User: The target is a DUF982 domain-containing protein from an unclassified Mesorhizobium: MTCERDVGTFEEPVTVLLSSGKVSVSSTREAAEMLLYRWPIGETGRRIQARMACMKVLGGGSAPEVARVAFLNAAKEAKILTA
The starting design is a 94-residue minibinder: SKEVFQGYKASKRAFLELIIVAKELGVNIKNDVDIPEGYDGMTAKEIMARLKKDIKKLKKLKKKKQKNPKYAKLVKAIDDVIKAYKAFLKALSQ

Co-folded model of the target and the binder:
């Protein structure tokens, strides 16, 4: 039985370094919330693209890996991607 | 043009917030409203027509859900999308 709350779980987490410390992002919902409310730089094309990808995944139109890749690219642009 | 781009971004942001609330409440909205796509290749007139159609669908969904108080957060999120879409329409019309 699967959870009714499909969060778009990533196959591998994406770890980012925020001012509060390292954060391991394991799902499309977590990525979307960070892109919406806790992003460390201003509005950019990559940030918008990542929010759009999250929207598609959470709406049921795309696989979670699509959002993971877009989020990873936005994190690279923001210089917060870490191992 | 700045106002149009801000309307576009605000509309997509509002819809993403609606999806998050729907998932939180276990509500599948897929059959009631369309997930917005990009507007590549569309004229302002075509985008406005799409927005008017989408507002109509959102209003229908609101009516379905507003009778049950457990969906109050969802109804608010729907209203926020409608508001954002109306502002985007206004920007496109000017």
Where does it sit?

Advisor: Its first helix lies across a largely helical patch of the target that includes Leu36, Ile48, Met55 and Leu58. A binder loop also reaches the target's Met55 and Gly59. All structures and outcomes here are computed predictions, with no laboratory measurement behind them. Each candidate edits the incumbent, the best binder so far, and is compared with it.

User: Should I20F be considered a gain-of-binding variant?

Advisor: No, it is predicted to lose binding heavily. Ile20, on the first helix, lightly brushes the target's Arg29, Ala32, Glu33, Leu36 and Leu58. With phenylalanine, the binder cannot be placed reliably, perhaps because the ring needs more room than is available.

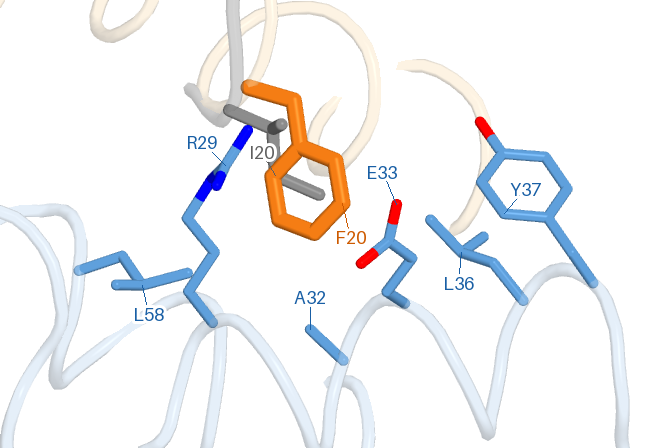
I20F, with the old side chain in gray, the new one in orange, and target residues including Ala32, Leu36 and Leu58 in blue. Each close-up shows one of several predicted models, with close polar atoms joined by dashes; the text counts only contacts that most of the models share.

User: Does K30S weaken or strengthen binding to the target?

Advisor: Neither; predicted binding is steady. The binder's loop residue Lys30 only grazes the target's Gly59 and Gly60, and serine makes no lasting contact, so little seems to be at stake. Lys30 stays.

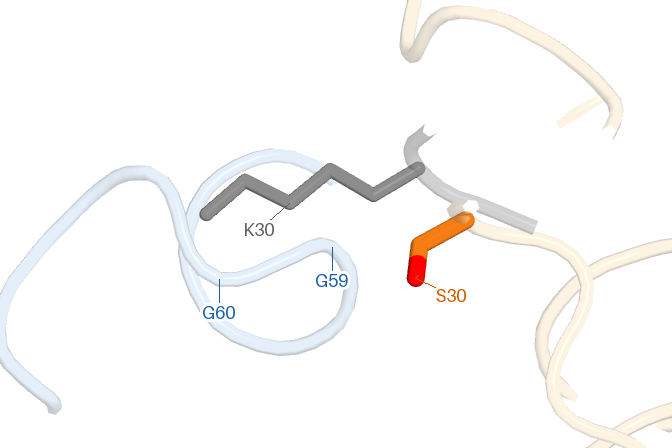
K30S beside the target's Gly59 and Gly60.

User: Tell me whether I20R affects how the binder binds the target.

Advisor: It seems to: modelled binding weakens sharply. Isoleucine's light contacts again give way to an uncertain placement. Arginine is long and charged, so it may fit poorly near the target's Ala32, Leu36 and Leu58.

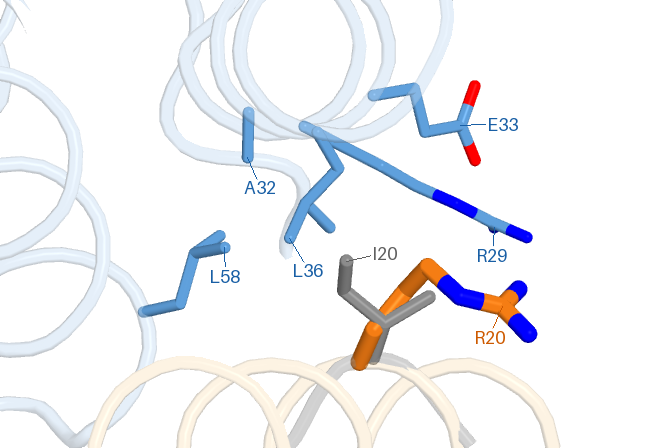
I20R laid onto the earlier design's pose, with the target's Arg29, Ala32, Glu33, Leu36 and Leu58.

User: Is E37D a gain-of-binding variant?

Advisor: Yes, it gains predicted binding and becomes the incumbent. The edit shortens an acidic side chain in the binder's loop. Neither residue holds a consistent target contact in this comparison, so the contacts don't explain the gain.

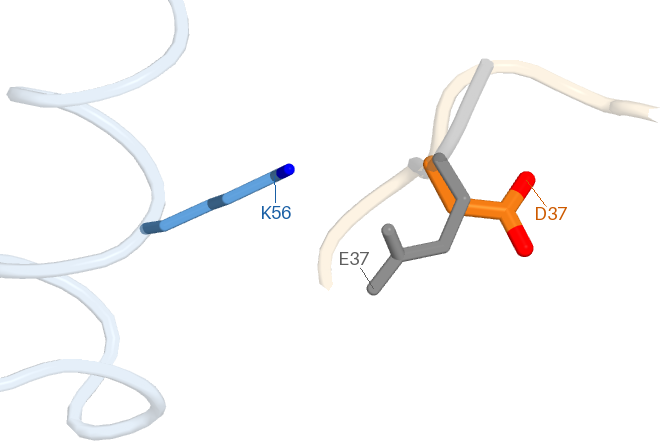
E37D with the target's Lys56.

User: Does K23R weaken or strengthen binding?

Advisor: It greatly weakens predicted binding. Lys23, on the first helix, hydrogen-bonds to the backbone of the target's Asp6 and Leu58 and rests against Leu58. Arginine keeps all this and also leans on Asp6, while the binder's Phe5 meets the target's Ile48. Nothing in these contacts accounts for the drop.

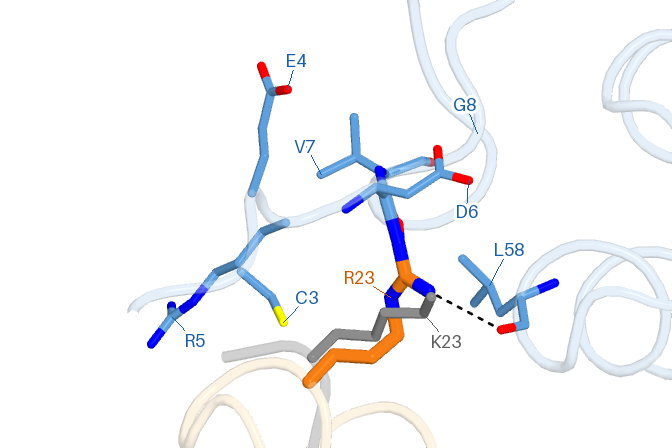
K23R with target residues including Asp6 and Leu58.

User: Does E17L affect binding?

Advisor: It seems to: computed binding falls steeply. Glu17, on the first helix, lies against the target's Leu36 and Tyr37 and hydrogen-bonds to Tyr37. Leucine cannot make that bond and only skims both, which probably explains the loss. The binder's Lys23 also loses its bond to the target's Asp6, and new packing elsewhere does not compensate.

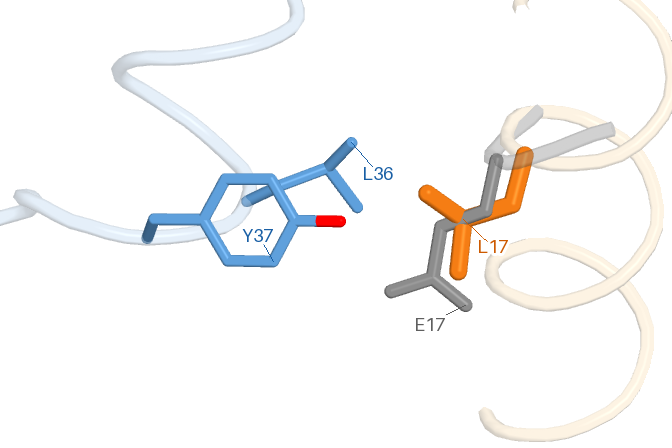
E17L beside the target's Leu36 and Tyr37.

User: Should F5L/P36I count as a gain?

Advisor: No, the pair is predicted to lose binding. On the first helix, leucine gives up Phe5's faint contact with the target's Ile48. In the loop, isoleucine hardly reaches the target's Met55, where Pro36 packs, and the binder's Ile35 loses Met55 too. Looser packing may be the cause, but neither edit can be blamed alone.

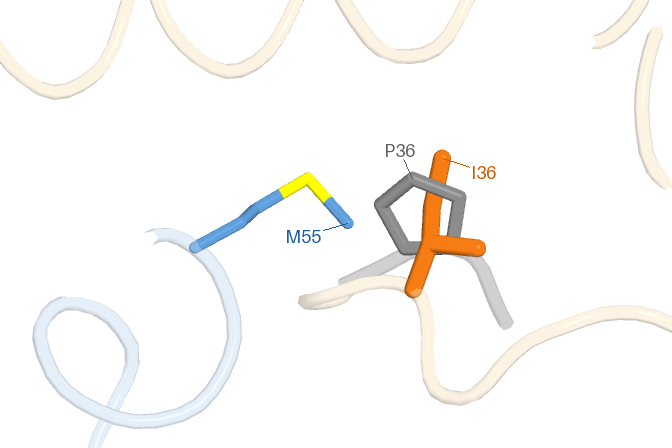
P36I beside the target's Met55.

User: Does K12N weaken or strengthen binding?

Advisor: It strengthens predicted binding by a wide margin and joins E37D in the incumbent. Lys12, on the first helix, lies against the target's Met52 and Met55. Asparagine keeps Met55, trades Met52 for Ile48 and Arg51, and hydrogen-bonds to Arg51. A short, neutral amide plausibly suits that arginine better than another positive charge does. The binder's Phe5 and Tyr8 also settle onto the target's Ile48.

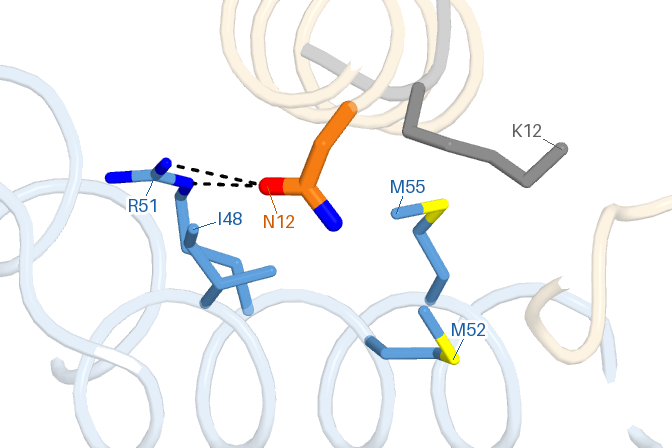
K12N among the target's Ile48, Arg51, Met52 and Met55.

User: Tell me whether F15N affects binding.

Advisor: It seems to: modelled binding weakens. Phe15, on the first helix, rests on the target's Met55, which asparagine scarcely reaches. The binder's Ile35 also loses the target's Met55 and Gly59, although its own Lys30 picks up that glycine. Aromatic rings pair well with methionine, and a small polar group probably leaves it poorly covered.

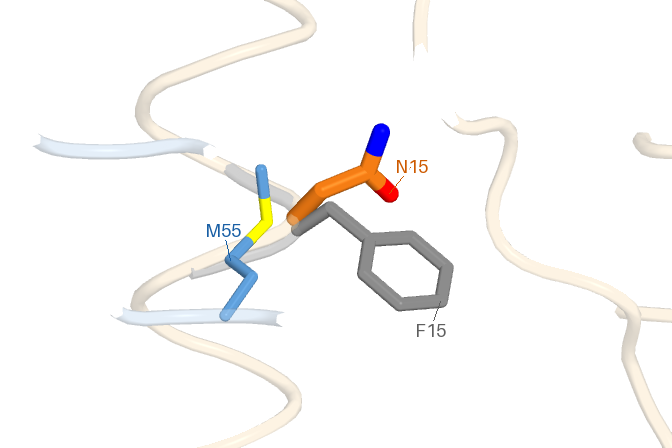
F15N beside the target's Met55.

User: Is K9D a gain-of-binding variant?

Advisor: No, the predicted effect is neutral, so the incumbent stands. Both residues pack from the first helix against the target's Glu43 and Ile48. Aspartate adds a salt bridge to the target's Arg51 but brings negative charge near Glu43, and these effects may cancel.

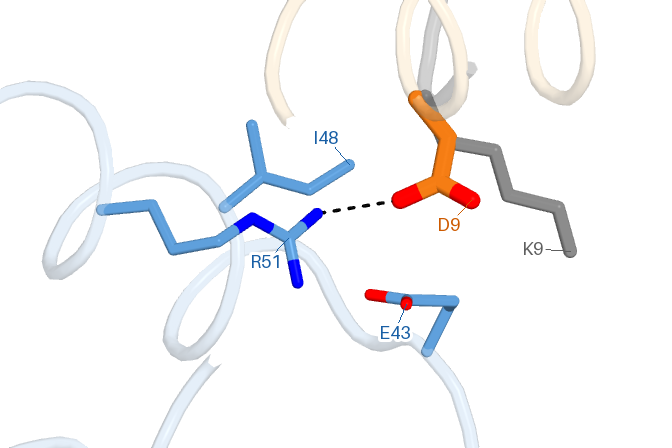
K9D with the target's Glu43, Ile48 and Arg51.

User: Does R13H weaken or strengthen binding?

Advisor: It weakens binding in the prediction. Arg13, on the first helix, forms a salt bridge with the target's Glu43, hydrogen-bonds to the backbone of its Leu36, and touches its Leu36 and Arg51. Histidine retains only the Leu36 packing. Arginine's polar links seem to outweigh its closeness to the target's positive Arg47 and Arg51.

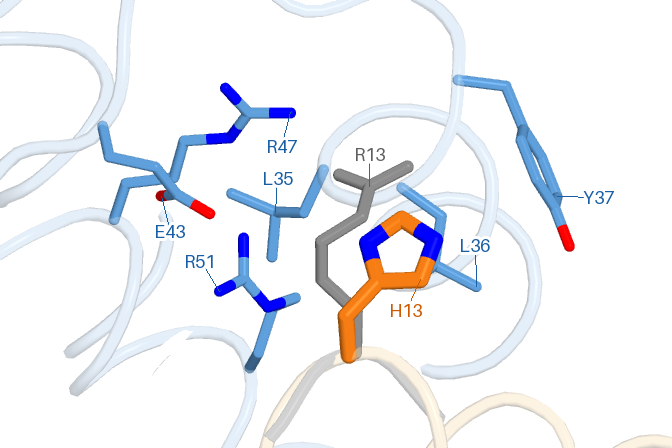
R13H with target residues including Leu36, Glu43, Arg47 and Arg51.

User: Does D37E affect binding?

Advisor: It doesn't appear to in the prediction, so Asp37 stays. In the current incumbent, this loop residue touches the target's Lys56 and forms a salt bridge with it. Glutamate keeps the contact without the bridge. Since the reversal is tolerated, that bridge is a doubtful explanation for the earlier gain from E37D.

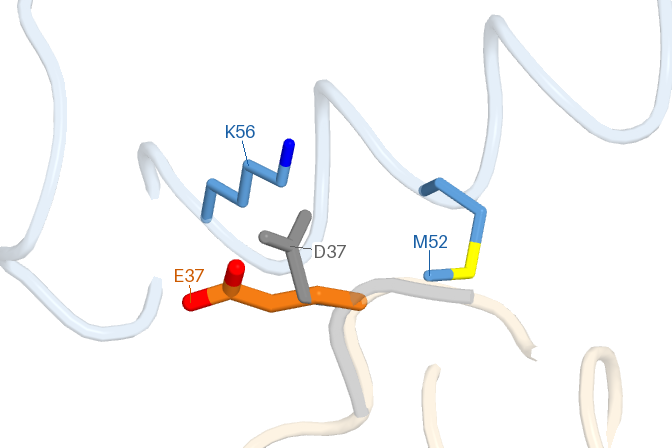
D37E with the target's Met52 and Lys56.

User: Should K9V/K23V be considered a gain-of-binding variant?

Advisor: Yes, it gains predicted binding, and both first-helix edits enter the incumbent. Val9 keeps lysine's contacts with the target's Glu43 and Ile48. Val23 still meets the target's Asp6 and Leu58, but gives up the hydrogen bond to the Leu58 backbone. Compact nonpolar groups may suit Ile48 and Leu58, though neither edit is seen alone, so the credit belongs to the pair.

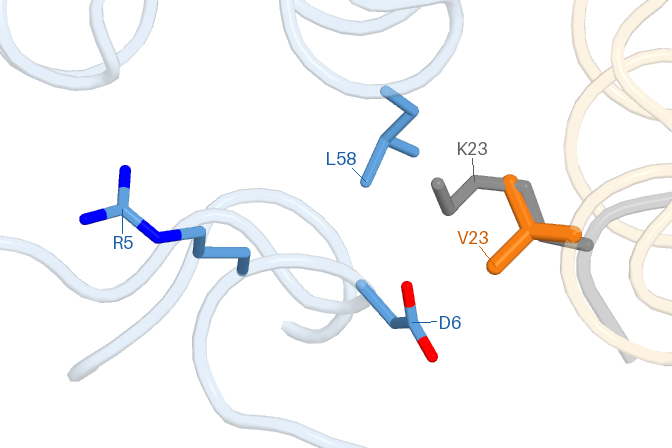
K23V with the target's Arg5, Asp6 and Leu58.

User: Does N28T weaken or strengthen binding?

Advisor: Neither; computed binding holds level, and Asn28 stays. This binder loop position has no persistent target contact with either side chain, which fits the lack of change.

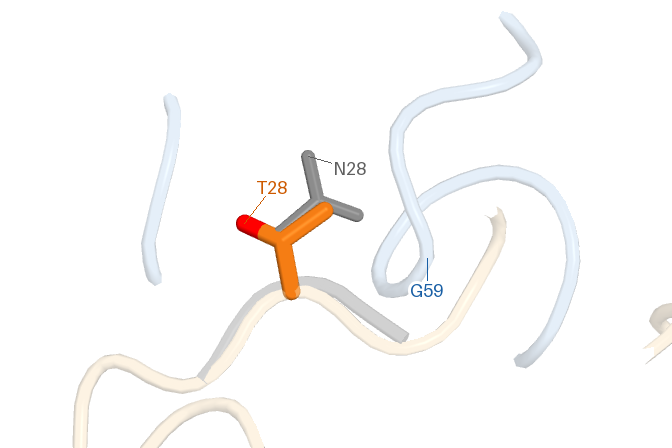
N28T with the target's Gly59.

User: Tell me whether I20L affects binding.

Advisor: It doesn't appear to: predicted binding is much the same, and Ile20 stays. Isoleucine now rests against the target's Arg29, whereas leucine brushes it along with Ala32, Glu33, Leu36 and Leu58. The binder's Glu24 loses its salt bridge to that arginine at no evident net cost. Set beside I20F and I20R, this suggests room for a medium aliphatic side chain but little more.

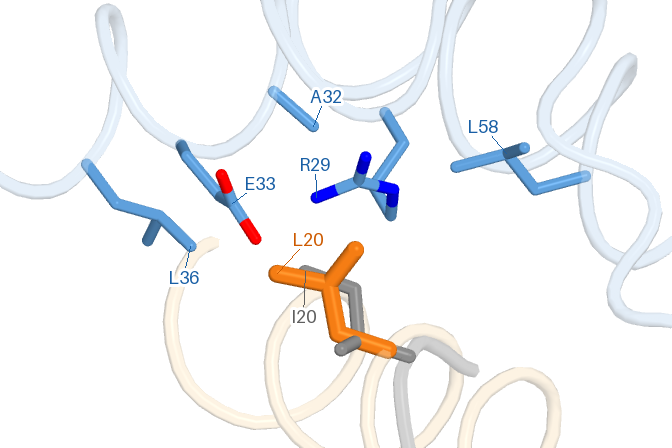
I20L among the target's Arg29, Ala32, Glu33, Leu36 and Leu58.

User: Is P36F a gain-of-binding variant?

Advisor: No, it is predicted to be neutral, and Pro36 stays. Phenylalanine keeps proline's contact with the target's Met55 and adds Met52. However, the binder's Ile35 and Asp37 lose the target's Gly59 and Lys56, respectively, so the loop may simply exchange one hold for another.

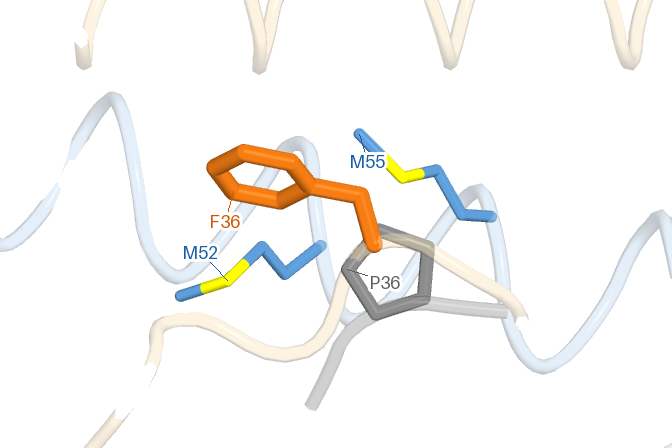
P36F beside the target's Met52 and Met55.

User: Which candidate is best overall?

Advisor: The one carrying K9V/K12N/K23V/E37D. It is predicted to bind far better than the start, and its interface is modelled with confidence.
Its sequence is: SKEVFQGYVASNRAFLELIIVAVELGVNIKNDVDIPDGYDGMTAKEIMARLKKDIKKLKKLKKKKQKNPKYAKLVKAIDDVIKAYKAFLKALSQ

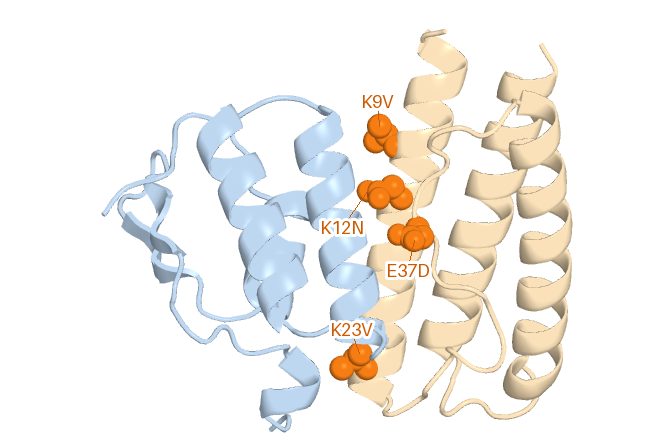
The whole final complex, with the target in pale blue, the binder in pale orange and side chains that differ from the start as orange spheres.

User: What does this target want from a binder?

Advisor: The predictions favor a helix that covers the nonpolar patch. The binder's aromatic Phe5 and Tyr8 meet the target's Ile48, and its Phe15 covers the target's Met55. The binder's aliphatic Leu16 and Ile19 cover target residues including Leu36, Met55 and Leu58, though no candidate varies positions 8, 16 or 19. Isoleucine or leucine suits position 20, and valines at 9 and 23 are favored as a pair.

Around that core, the predictions favor well-placed polar groups: a small amide at 12 for the target's Arg51, arginine at 13 for its Glu43 and Leu36 backbone, and glutamate at 17 for its Tyr37. The binder's loop adds Ile35, Pro36 and Asp37 around the target's Met55 and Lys56, and tolerates phenylalanine at 36 or, in a later incumbent, glutamate at 37.

The largest predicted losses come from phenylalanine or arginine at 20, arginine at 23 and leucine at 17. Asparagine at 15, histidine at 13 and the F5L/P36I pair are also disfavored.